# Reading a Two-Helix Binder on a Sel1 Repeat Protein

The site treated here poses a mixed chemical problem. Aromatic and other nonpolar side chains offer places to bury greasy surface, but acidic and basic residues sit among them, and a loop exposes backbone that can hydrogen-bond. A binder has to cover the nonpolar parts without leaving the charged and polar parts unsatisfied.

The target is a Sel1 repeat family protein from Flavobacterium, or possibly one domain of it. Sel1 repeats are short helical pairs that stack side by side. The binder is a minibinder of 86 residues. Every structure described below is a computed model, and whether a mutation helps, hurts or leaves binding alone was also judged by computation, not at the bench.

Target sequence: MTLVPKSKNMEHIDHDELKAVISNDAFDKYTNEQLFSDTKYYFESMKSAPFFGEETLGIYVDIYKKLGEKGYSPALYELGLLYYNGEFWLPSDYALSLNYHQKAAALGNADAMFELYVYYATGIGTEIDSETATDWNLKAANAGSDRACYNMGTFYATGNNMPQDMEKAVNWYDKASQLGNVRATETLGLMYRYGEGVPQDEAKADTYEKLENEQREAFLRRMDEM

Starting binder sequence: MNPPLLHQYDGAFINLRRWQRYLRPTKYGWAELMELKEEAEASGDEEKQKEYEEVKKNFLSRREYMIQKVAELEVAVKEFEEELKK

Backbone model:
């Protein structure tokens, strides 16, 4: 007789168990990744259901706060987004959003570093400070933010806050493209199609156009799954 | 191009797509509400009827909020698009 272990797809921690994790302080029962993913799955899938309520939001916030206390920066990043965007029962709070993203950035979260760029560049939740914004964009780019890498490409391509340098622009756009940034991929395709800042190269242009289409399809799938 | 404005536009667009997805009714969400209604009616239990009405009110109120949020984001996206053309 051969015993074959059953392969489990994601076993979702249900609503009552998430409540029990909080009330019993049983966070070590699950990995941080599992708590993060299953709490988000529950929260997102319940938004269209009749039973989504303030308690559902409260569980989401309580779990993610605890994960942040344990140093799990993706939860801090998501809390920052929650307070930036707002929710039914939860008005936007840009100062709190900034605070969560500062904590996540201090833990090395590249997407949070990019949000700090946006806050200081636009004055949302703080005073405009273009020098601090530029510094955070560079930190985010070096940490692997595709959006920050795209910005670096644009800064060099236009000469914004630095001397124009099309070679550096291409290098930063290529890094952003490799990280999945559709705008960078589209930009590189156009640059090679028309010889803008690089020698014209139709084969490279075709390659970037194919990649751009793949990236757009992947993005739309992710947005539909969220 | 104005890099902060571009990222504000992208953020508004992503948020619009997210709230549109939340609004997408699934037959299971409405079916769950219908099941609760039928259970309350069949029971004759005044507390189950009250529970149904509270759940229904919350569900419809949340959908109204989401409809308004989508409308606001549609305006914001359009306004950012116009600013980016300048």
């Amino acid at each position: 007789m051969t015993l074959v272990p059953k392969s489990k797809n994601m076993e979702h921690i249900d609503h009552d168990e998430l409540k029990a994790v909080i009330s019993n302080d049983a966070f070590d029962k699950y990995t941080n990744e599992q708590l993060f993913s299953d709490t988000k799955y529950y929260f997102e899938s319940m938004k269209s259901a009749p039973f989504f309520g303030e308690e559902t939001l409260g569980i989401y916030v309580d779990i993610y706060k605890k994960l942040g206390e344990k140093g799990y920066s993706p939860a801090l990043y998501e809390l920052g987004l929650l307070y930036y965007n707002g929710e039914f029962w939860l008005p936007s709070d840009y100062a709190l959003s900034l605070n969560y993203h500062q904590k996540a950035a201090a833990l090395g979260n590249a997407d949070a570093m990019f949000e700090l760029y946006v806050y200081y560049a636009t004055g949302i939740g703080t005073e405009i400070d273009s020098e601090t914004a530029t510094d955070w964009n560079l930190k985010a780019a070096n940490a692997g933010s595709d959006r920050a890498c795209y910005n670096m490409g644009t800064f060099y391509a236009t000469g914004n806050n630095m001397p124009q340098d099309m070679e550096k622009a291409v290098n930063w756009y290529d890094k952003a493209s490799q990280l999945g940034n559709v705008r960078a991929t589209e930009t590189l395709g156009l640059m090679y199609r028309y010889g803008e800042g690089v020698p014209q190269d139709e084969a490279k242009a075709d390659t970037y156009e194919k990649l751009e289409n793949e990236q757009r399809e992947a993005f739309l799938r992710r947005m539909d799954e969220m | 191009m104005n890099p902060p404005l571009l990222h504000q536009y992208d953020g508004a667009f992503i948020n619009l797509r997210r709230w549109q997805r939340y609004l997408r009714p699934t037959k299971y969400g409405w079916a769950e509400l219908m099941e609760l209604k039928e259970e309350a009616e069949a029971s004759g239990d005044e507390e189950k009827q009250k529970e149904y009405e509270e759940v229904k009110k919350n569900f419809l109120s949340r959908r109204e909020y989401m409809i308004q949020k989508v409308a606001e984001l549609e305006v914001a996206v359009k306004e950012f698009e116009e600013e980016l053309k300048k």

In the starting model, two binder helices make the contacts. Helix 1 runs along the target's helices: its H7 hydrogen-bonds to the target's N151, its D10 forms a salt bridge with the target's R183, and its Y22 reaches the target's E44. Farther along, L33 and L36 pack on the target's P50 and F51. Helix 2 adds R62, which hydrogen-bonds to the backbone of the target's loop from K47 to F52 and packs on the aromatics F52, F88 and W89.

## The start of helix 1

The first design carries P3L/M66I, and its predicted binding is stronger than that of the starting design. P3, near the beginning of helix 1, touches only the target's F155. L3 packs on N151, T154 and F155. On helix 2, M66 sits loosely near the target's K47, while I66 packs on F88. Both mutations put a nonpolar side chain to fuller use, which probably helps, though the pair cannot be split into separate credits. This becomes the best design so far.

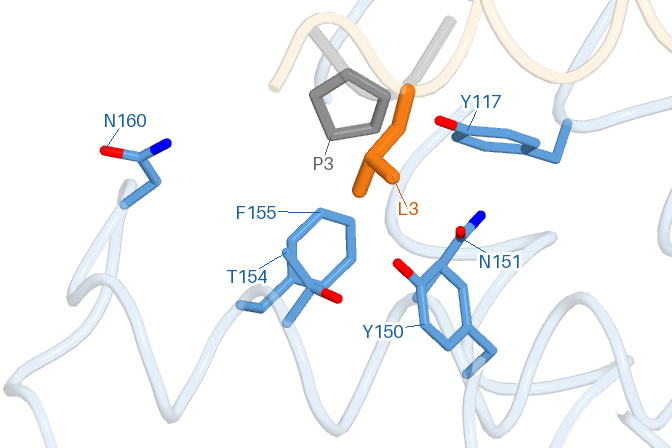
Close-up of P3L, with the old side chain in gray, the new one in orange, and target residues including Y117, Y150, N151, T154 and F155 in blue. Throughout, dashed lines are the polar contacts of just the one model drawn; the description keeps to bonds found in a majority of the models.

The next design tests that position alone with L3G, and it is a poorer predicted binder. Glycine has no side chain to replace leucine's packing on the target's N151, T154 and F155, and is left with only a loose approach to Y117. Elsewhere, the binder's N15 gains a hydrogen bond to the target's N85, which evidently does not make up the difference. The likely reason is simply lost nonpolar contact. L3 stays.

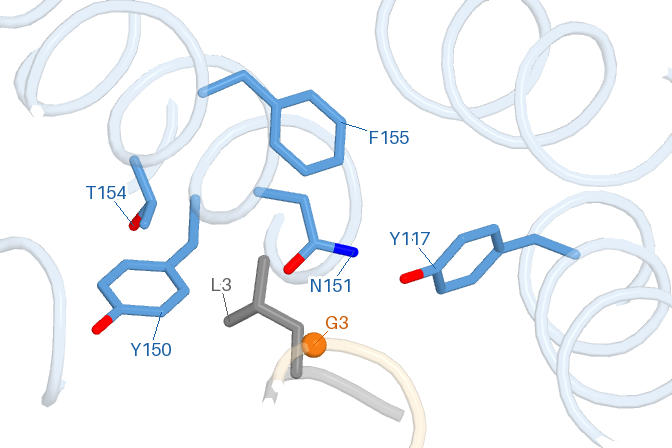
Close-up of L3G, with the target's Y117, Y150, N151, T154 and F155.

## Facing the proline loop

E32R/I66F leaves predicted binding about where it was. Position 32 lies on helix 1 beside the target's P50, and both the glutamate and the arginine pack there, so reversing the charge changes little in the contacts. On helix 2, I66 packs on the target's F88, whereas F66 packs on K47 instead. The binder's R18 also loses a salt bridge with the target's E87. These shifts seem to balance, and the best design so far is kept.

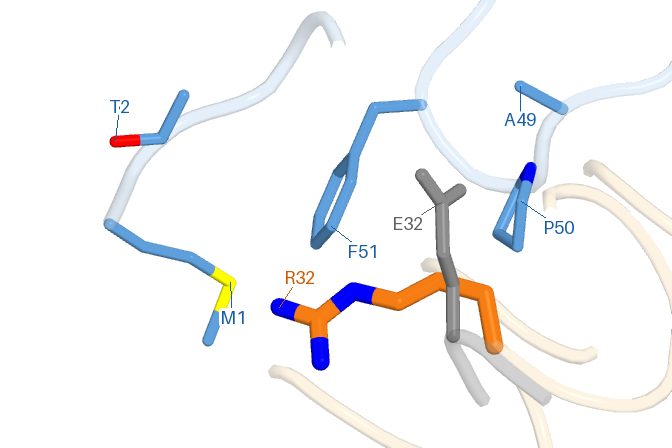
Close-up of E32R, with the target's M1, T2, A49, P50 and F51.

## The polar middle of helix 1

D10E/W19D is predicted to diminish binding by a large margin. Before the change, D10 forms a salt bridge with the target's R183 and W19 packs on F88. Afterward, the model does not settle on a placement that can be trusted, so the new contacts cannot be read. D10E keeps the negative charge, while W19D swaps a large aromatic for a small charged group. That makes the loss of W19 a plausible main cause, but the pair does not prove it.

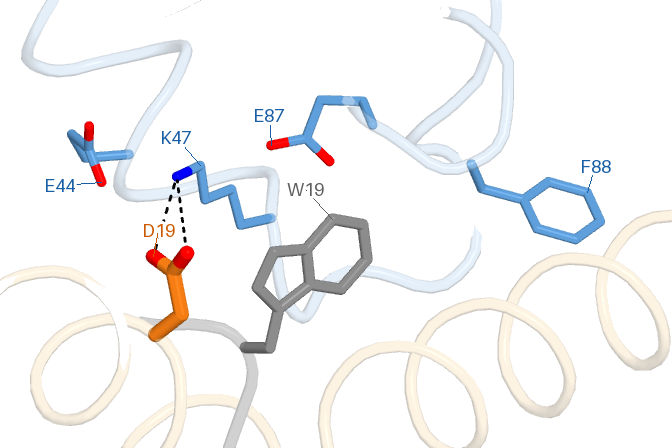
Close-up of W19D, with the target's E44, K47, E87 and F88.

With D10F/R21Q, again made from the best design so far, predicted binding is weaker. F10 has no charge with which to answer the target's R183, and it finds no lasting contact of its own. R21 hydrogen-bonds to the backbone of the target's M226 and packs on that residue; Q21 only comes near M223 and D224. The binder's R18 now packs on M226, but I14 loses M223. Losing the charge pairing at R183 may contribute, though either mutation could be responsible.

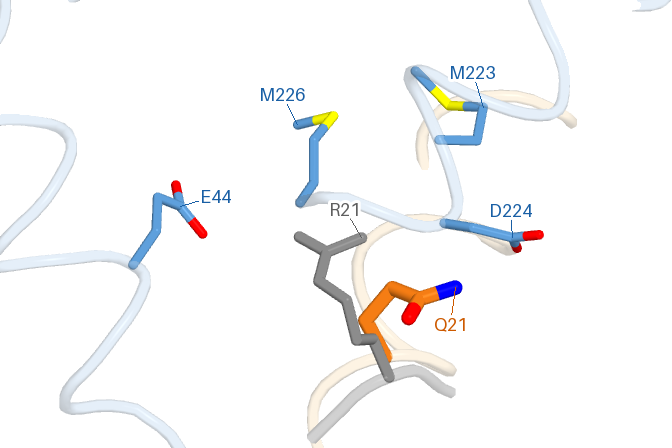
Close-up of R21Q, with the target's E44, M223, D224 and M226.

N15W/K69Y is also a poorer predicted binder. N15, in the middle of helix 1, packs on the target's N85, and the much larger W15 packs on the same residue without reaching a new one. On helix 2, K69 sits loosely near N85, while Y69 hydrogen-bonds to its backbone. So both new side chains do find the target. Meanwhile R62 gives up its hydrogen bonds to the backbone of A49 and F52 and takes one to K47 instead. Perhaps the added bulk disturbs neighboring contacts, but the contacts do not settle the matter.

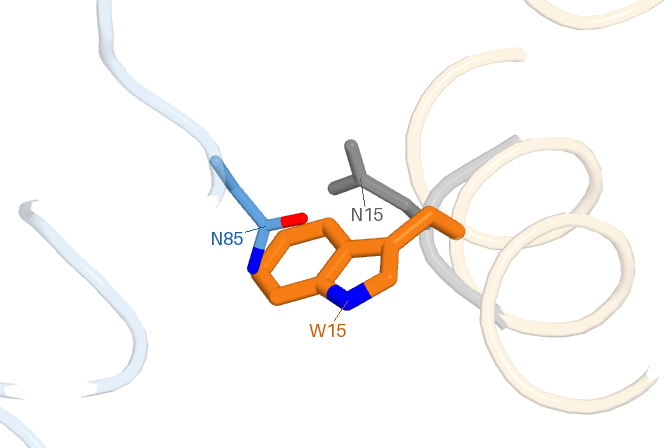
Close-up of N15W, with the target's N85.

## Around S48 and the loop backbone

G29F, a single mutation, gives essentially unchanged predicted binding. G29 lies on helix 1 and makes only slight contact with the target's S48 and P50. F29 packs on S48, A49 and P50, a clear gain in local contact. Against that, R18 loses its salt bridge with the target's E87, and E32 no longer packs on P50. The gain and the losses may offset each other. The glycine is retained.

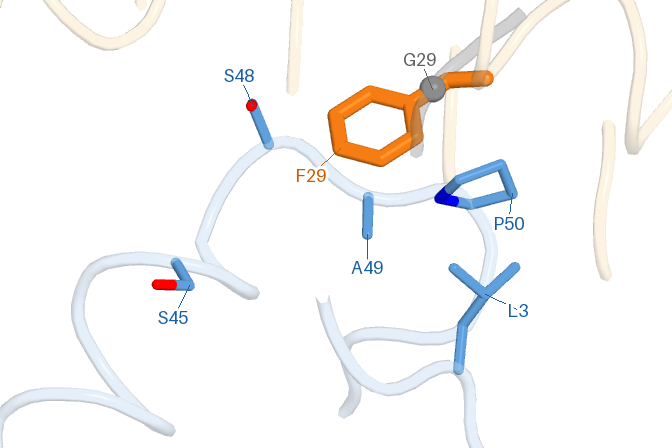
Close-up of G29F, with the target's L3, S45, S48, A49 and P50.

L3N/R62V is predicted to diminish binding. N3 gains a hydrogen bond to the target's N151 and still packs on N151 and T154, but it loses F155. V62 continues to pack on the target's F52 and F88, but it loses W89 and all of R62's hydrogen bonds to the backbone of A49, P50 and F52. Valine's side chain cannot hydrogen-bond, which likely matters beside exposed backbone. The shares of the two mutations remain unknown.

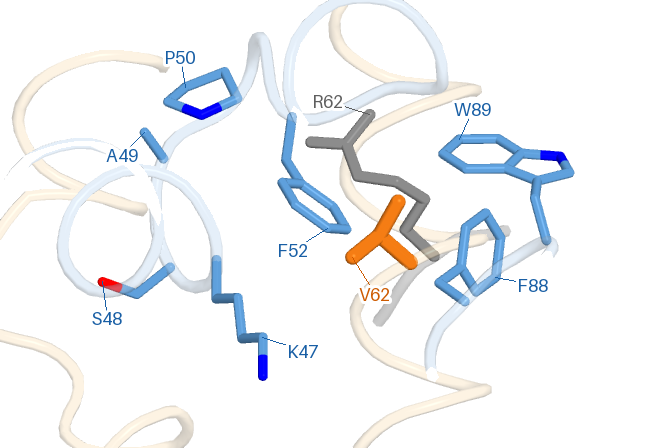
Close-up of R62V, with the target's K47, S48, A49, P50, F52, F88 and W89.

P25G, on its own, is predicted to boost binding. P25 has no lasting contact with the target, and G25 only comes near S48, so the effect does not come from a new side-chain contact. Its surroundings do change: T26 packs on S48, the backbone of Y22 hydrogen-bonds to S48, and N15 hydrogen-bonds to N85. R18 gives up its salt bridge with E87 but also moves away from the like-charged K47. Glycine is more flexible than proline, which may let this stretch adjust, though the contacts cannot confirm it. P25G joins the best design so far.

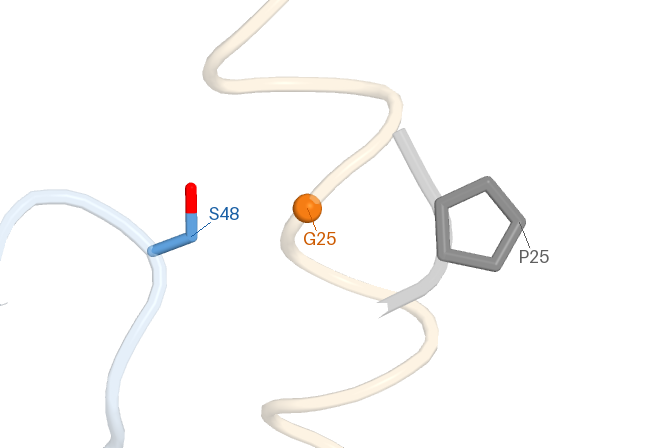
Close-up of P25G, with the old binder laid onto the new pose and the target's S48 shown.

## The far stretch of helix 1

E32S/E39D yields predicted binding on a par with the best design so far. S32 still packs on the target's P50, as E32 does. Position 39 has no steady contact with the target before or after. Elsewhere, R17 gains a salt bridge with the target's D224, while E51 loses a hydrogen bond to T2. Apparently the contact with P50 does not depend on a charged side chain at position 32. Neither mutation is carried forward.

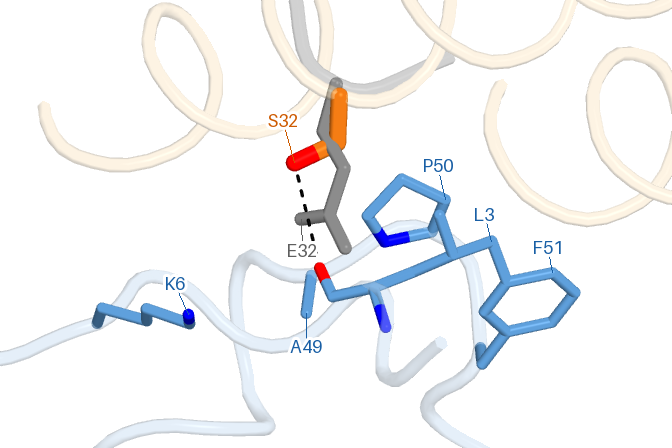
Close-up of E32S, with the target's L3, K6, A49, P50 and F51.

R18M/L36V likewise makes no real difference to predicted binding. R18 lies only loosely near the target's E44 and N85 in this model, and M18 stays loosely near E44. L36 packs on the target's F51, and so does the slightly smaller V36. Each replacement largely preserves what was there, which fits the result. The best design so far keeps R18 and L36.

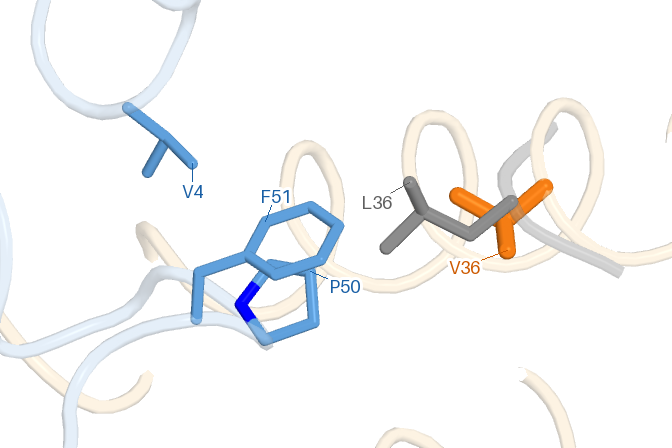
Close-up of L36V, with the target's V4, P50 and F51.

## Both ends of the contact surface

L6E/R62D makes predicted binding far weaker. L6, near the start of helix 1, packs on the target's R183. E6 carries the opposite charge to that arginine, yet it only comes near R183 and Y150 and forms no salt bridge. On helix 2, D62 still packs on F88 but loses F52, W89 and R62's hydrogen bonds to the backbone of K47, A49 and F52. Losing contact at both places probably explains the drop, without dividing the blame.

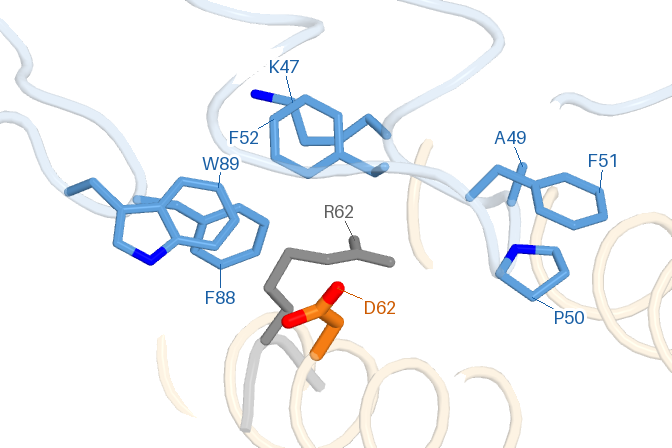
Close-up of R62D, with the target's K47, A49, P50, F51, F52, F88 and W89.

P4K/E35Q is a poorer predicted binder too. P4 packs on the target's A121, whereas K4 packs on T122. Farther along helix 1, E35 has a salt bridge with the target's K6, and the neutral Q35 cannot keep it. There are gains elsewhere, with L6 reaching Y150 and R17 pairing with D224, but they do not rescue the design. The lost charge pair is one possible reason.

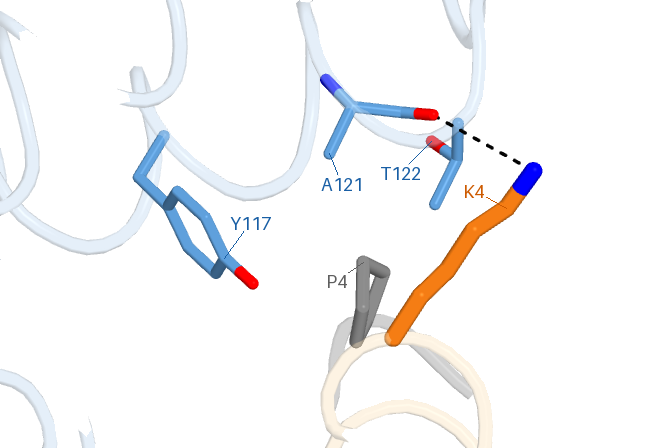
Close-up of P4K, with the target's Y117, A121 and T122.

## Helix 2 and the loop it faces

With R62N/V75K, predicted binding is stronger. N62 keeps a hydrogen bond to the backbone of the target's F52 and packs on F88, while giving up the backbone of K47 and A49 and the packing on F52 and W89. K75, like V75, has no steady contact with the target. Nearby, R18 forms a salt bridge with E44, and W19 packs on E87 and F88. A smaller polar side chain may suit this spot while still serving the backbone, but a share for V75K cannot be excluded. This pair enters the best design so far.

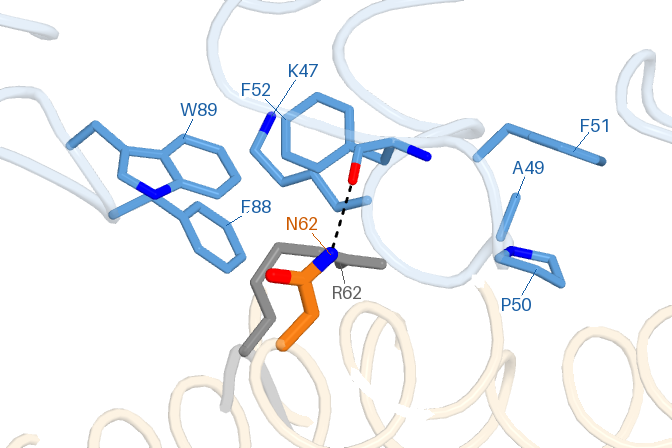
Close-up of R62N, with the target's K47, A49, P50, F51, F52, F88 and W89.

E32H/L33F leaves predicted binding roughly level. H32 loses E32's contact with the target's P50, while F33 packs on P50 just as L33 does. W19 gains K47, Y52 gains F51 and F59 gains A49, while N58 loses a hydrogen bond to the backbone of P50. Those changes may cancel out. The best design so far stands.

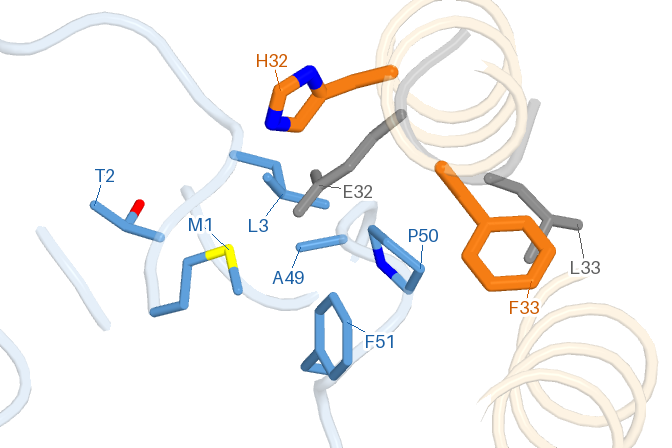
Close-up of E32H and L33F, with the target's M1, T2, L3, A49, P50 and F51.

## The whole interface

The overall best design therefore carries P3L, M66I, P25G, R62N and V75K, and it is a far better predicted binder than the starting design.

Final binder sequence: MNLPLLHQYDGAFINLRRWQRYLRGTKYGWAELMELKEEAEASGDEEKQKEYEEVKKNFLSNREYIIQKVAELEKAVKEFEEELKK

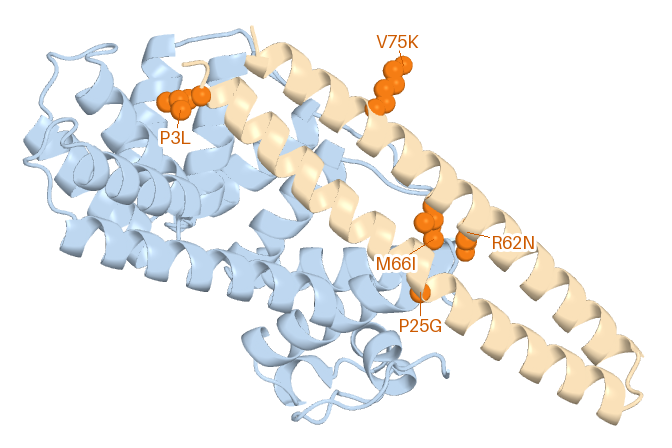
The whole final complex, with the target in pale blue, the binder in pale orange, and the side chains that differ from the start as orange spheres.

## What this target wants from a binder

The predictions favor a nonpolar side chain at binder position 3, against the target's N151, T154 and F155. Leucine serves well there, glycine alone costs binding, and asparagine appears only in a weaker pair. At position 6, leucine's packing on R183 looks worth keeping, since glutamate accompanies a large loss, though alongside R62D.

In the middle of helix 1, the safest reading is to keep D10 opposite the target's R183, W19 against E87 and F88, and R21 near M226. Their replacements were tested only in pairs, so each one's importance is likely rather than shown. A bulky aromatic at position 15 is also best avoided, with the same doubt.

Facing the loop, position 62 seems to want a polar side chain that can hydrogen-bond to the backbone of F52. Asparagine does this in the best design, while valine and aspartate lose those bonds in weaker ones. Glycine is favored over proline at position 25. Positions 32, 33 and 36 look forgiving, provided the nonpolar packing of 33 and 36 on P50 and F51 remains.

Finally, no single contact should be taken as a verdict. The salt bridge between the binder's R18 and the target's E87 disappears in stronger, weaker and unchanged designs alike, and added packing at position 29 brings no predicted gain.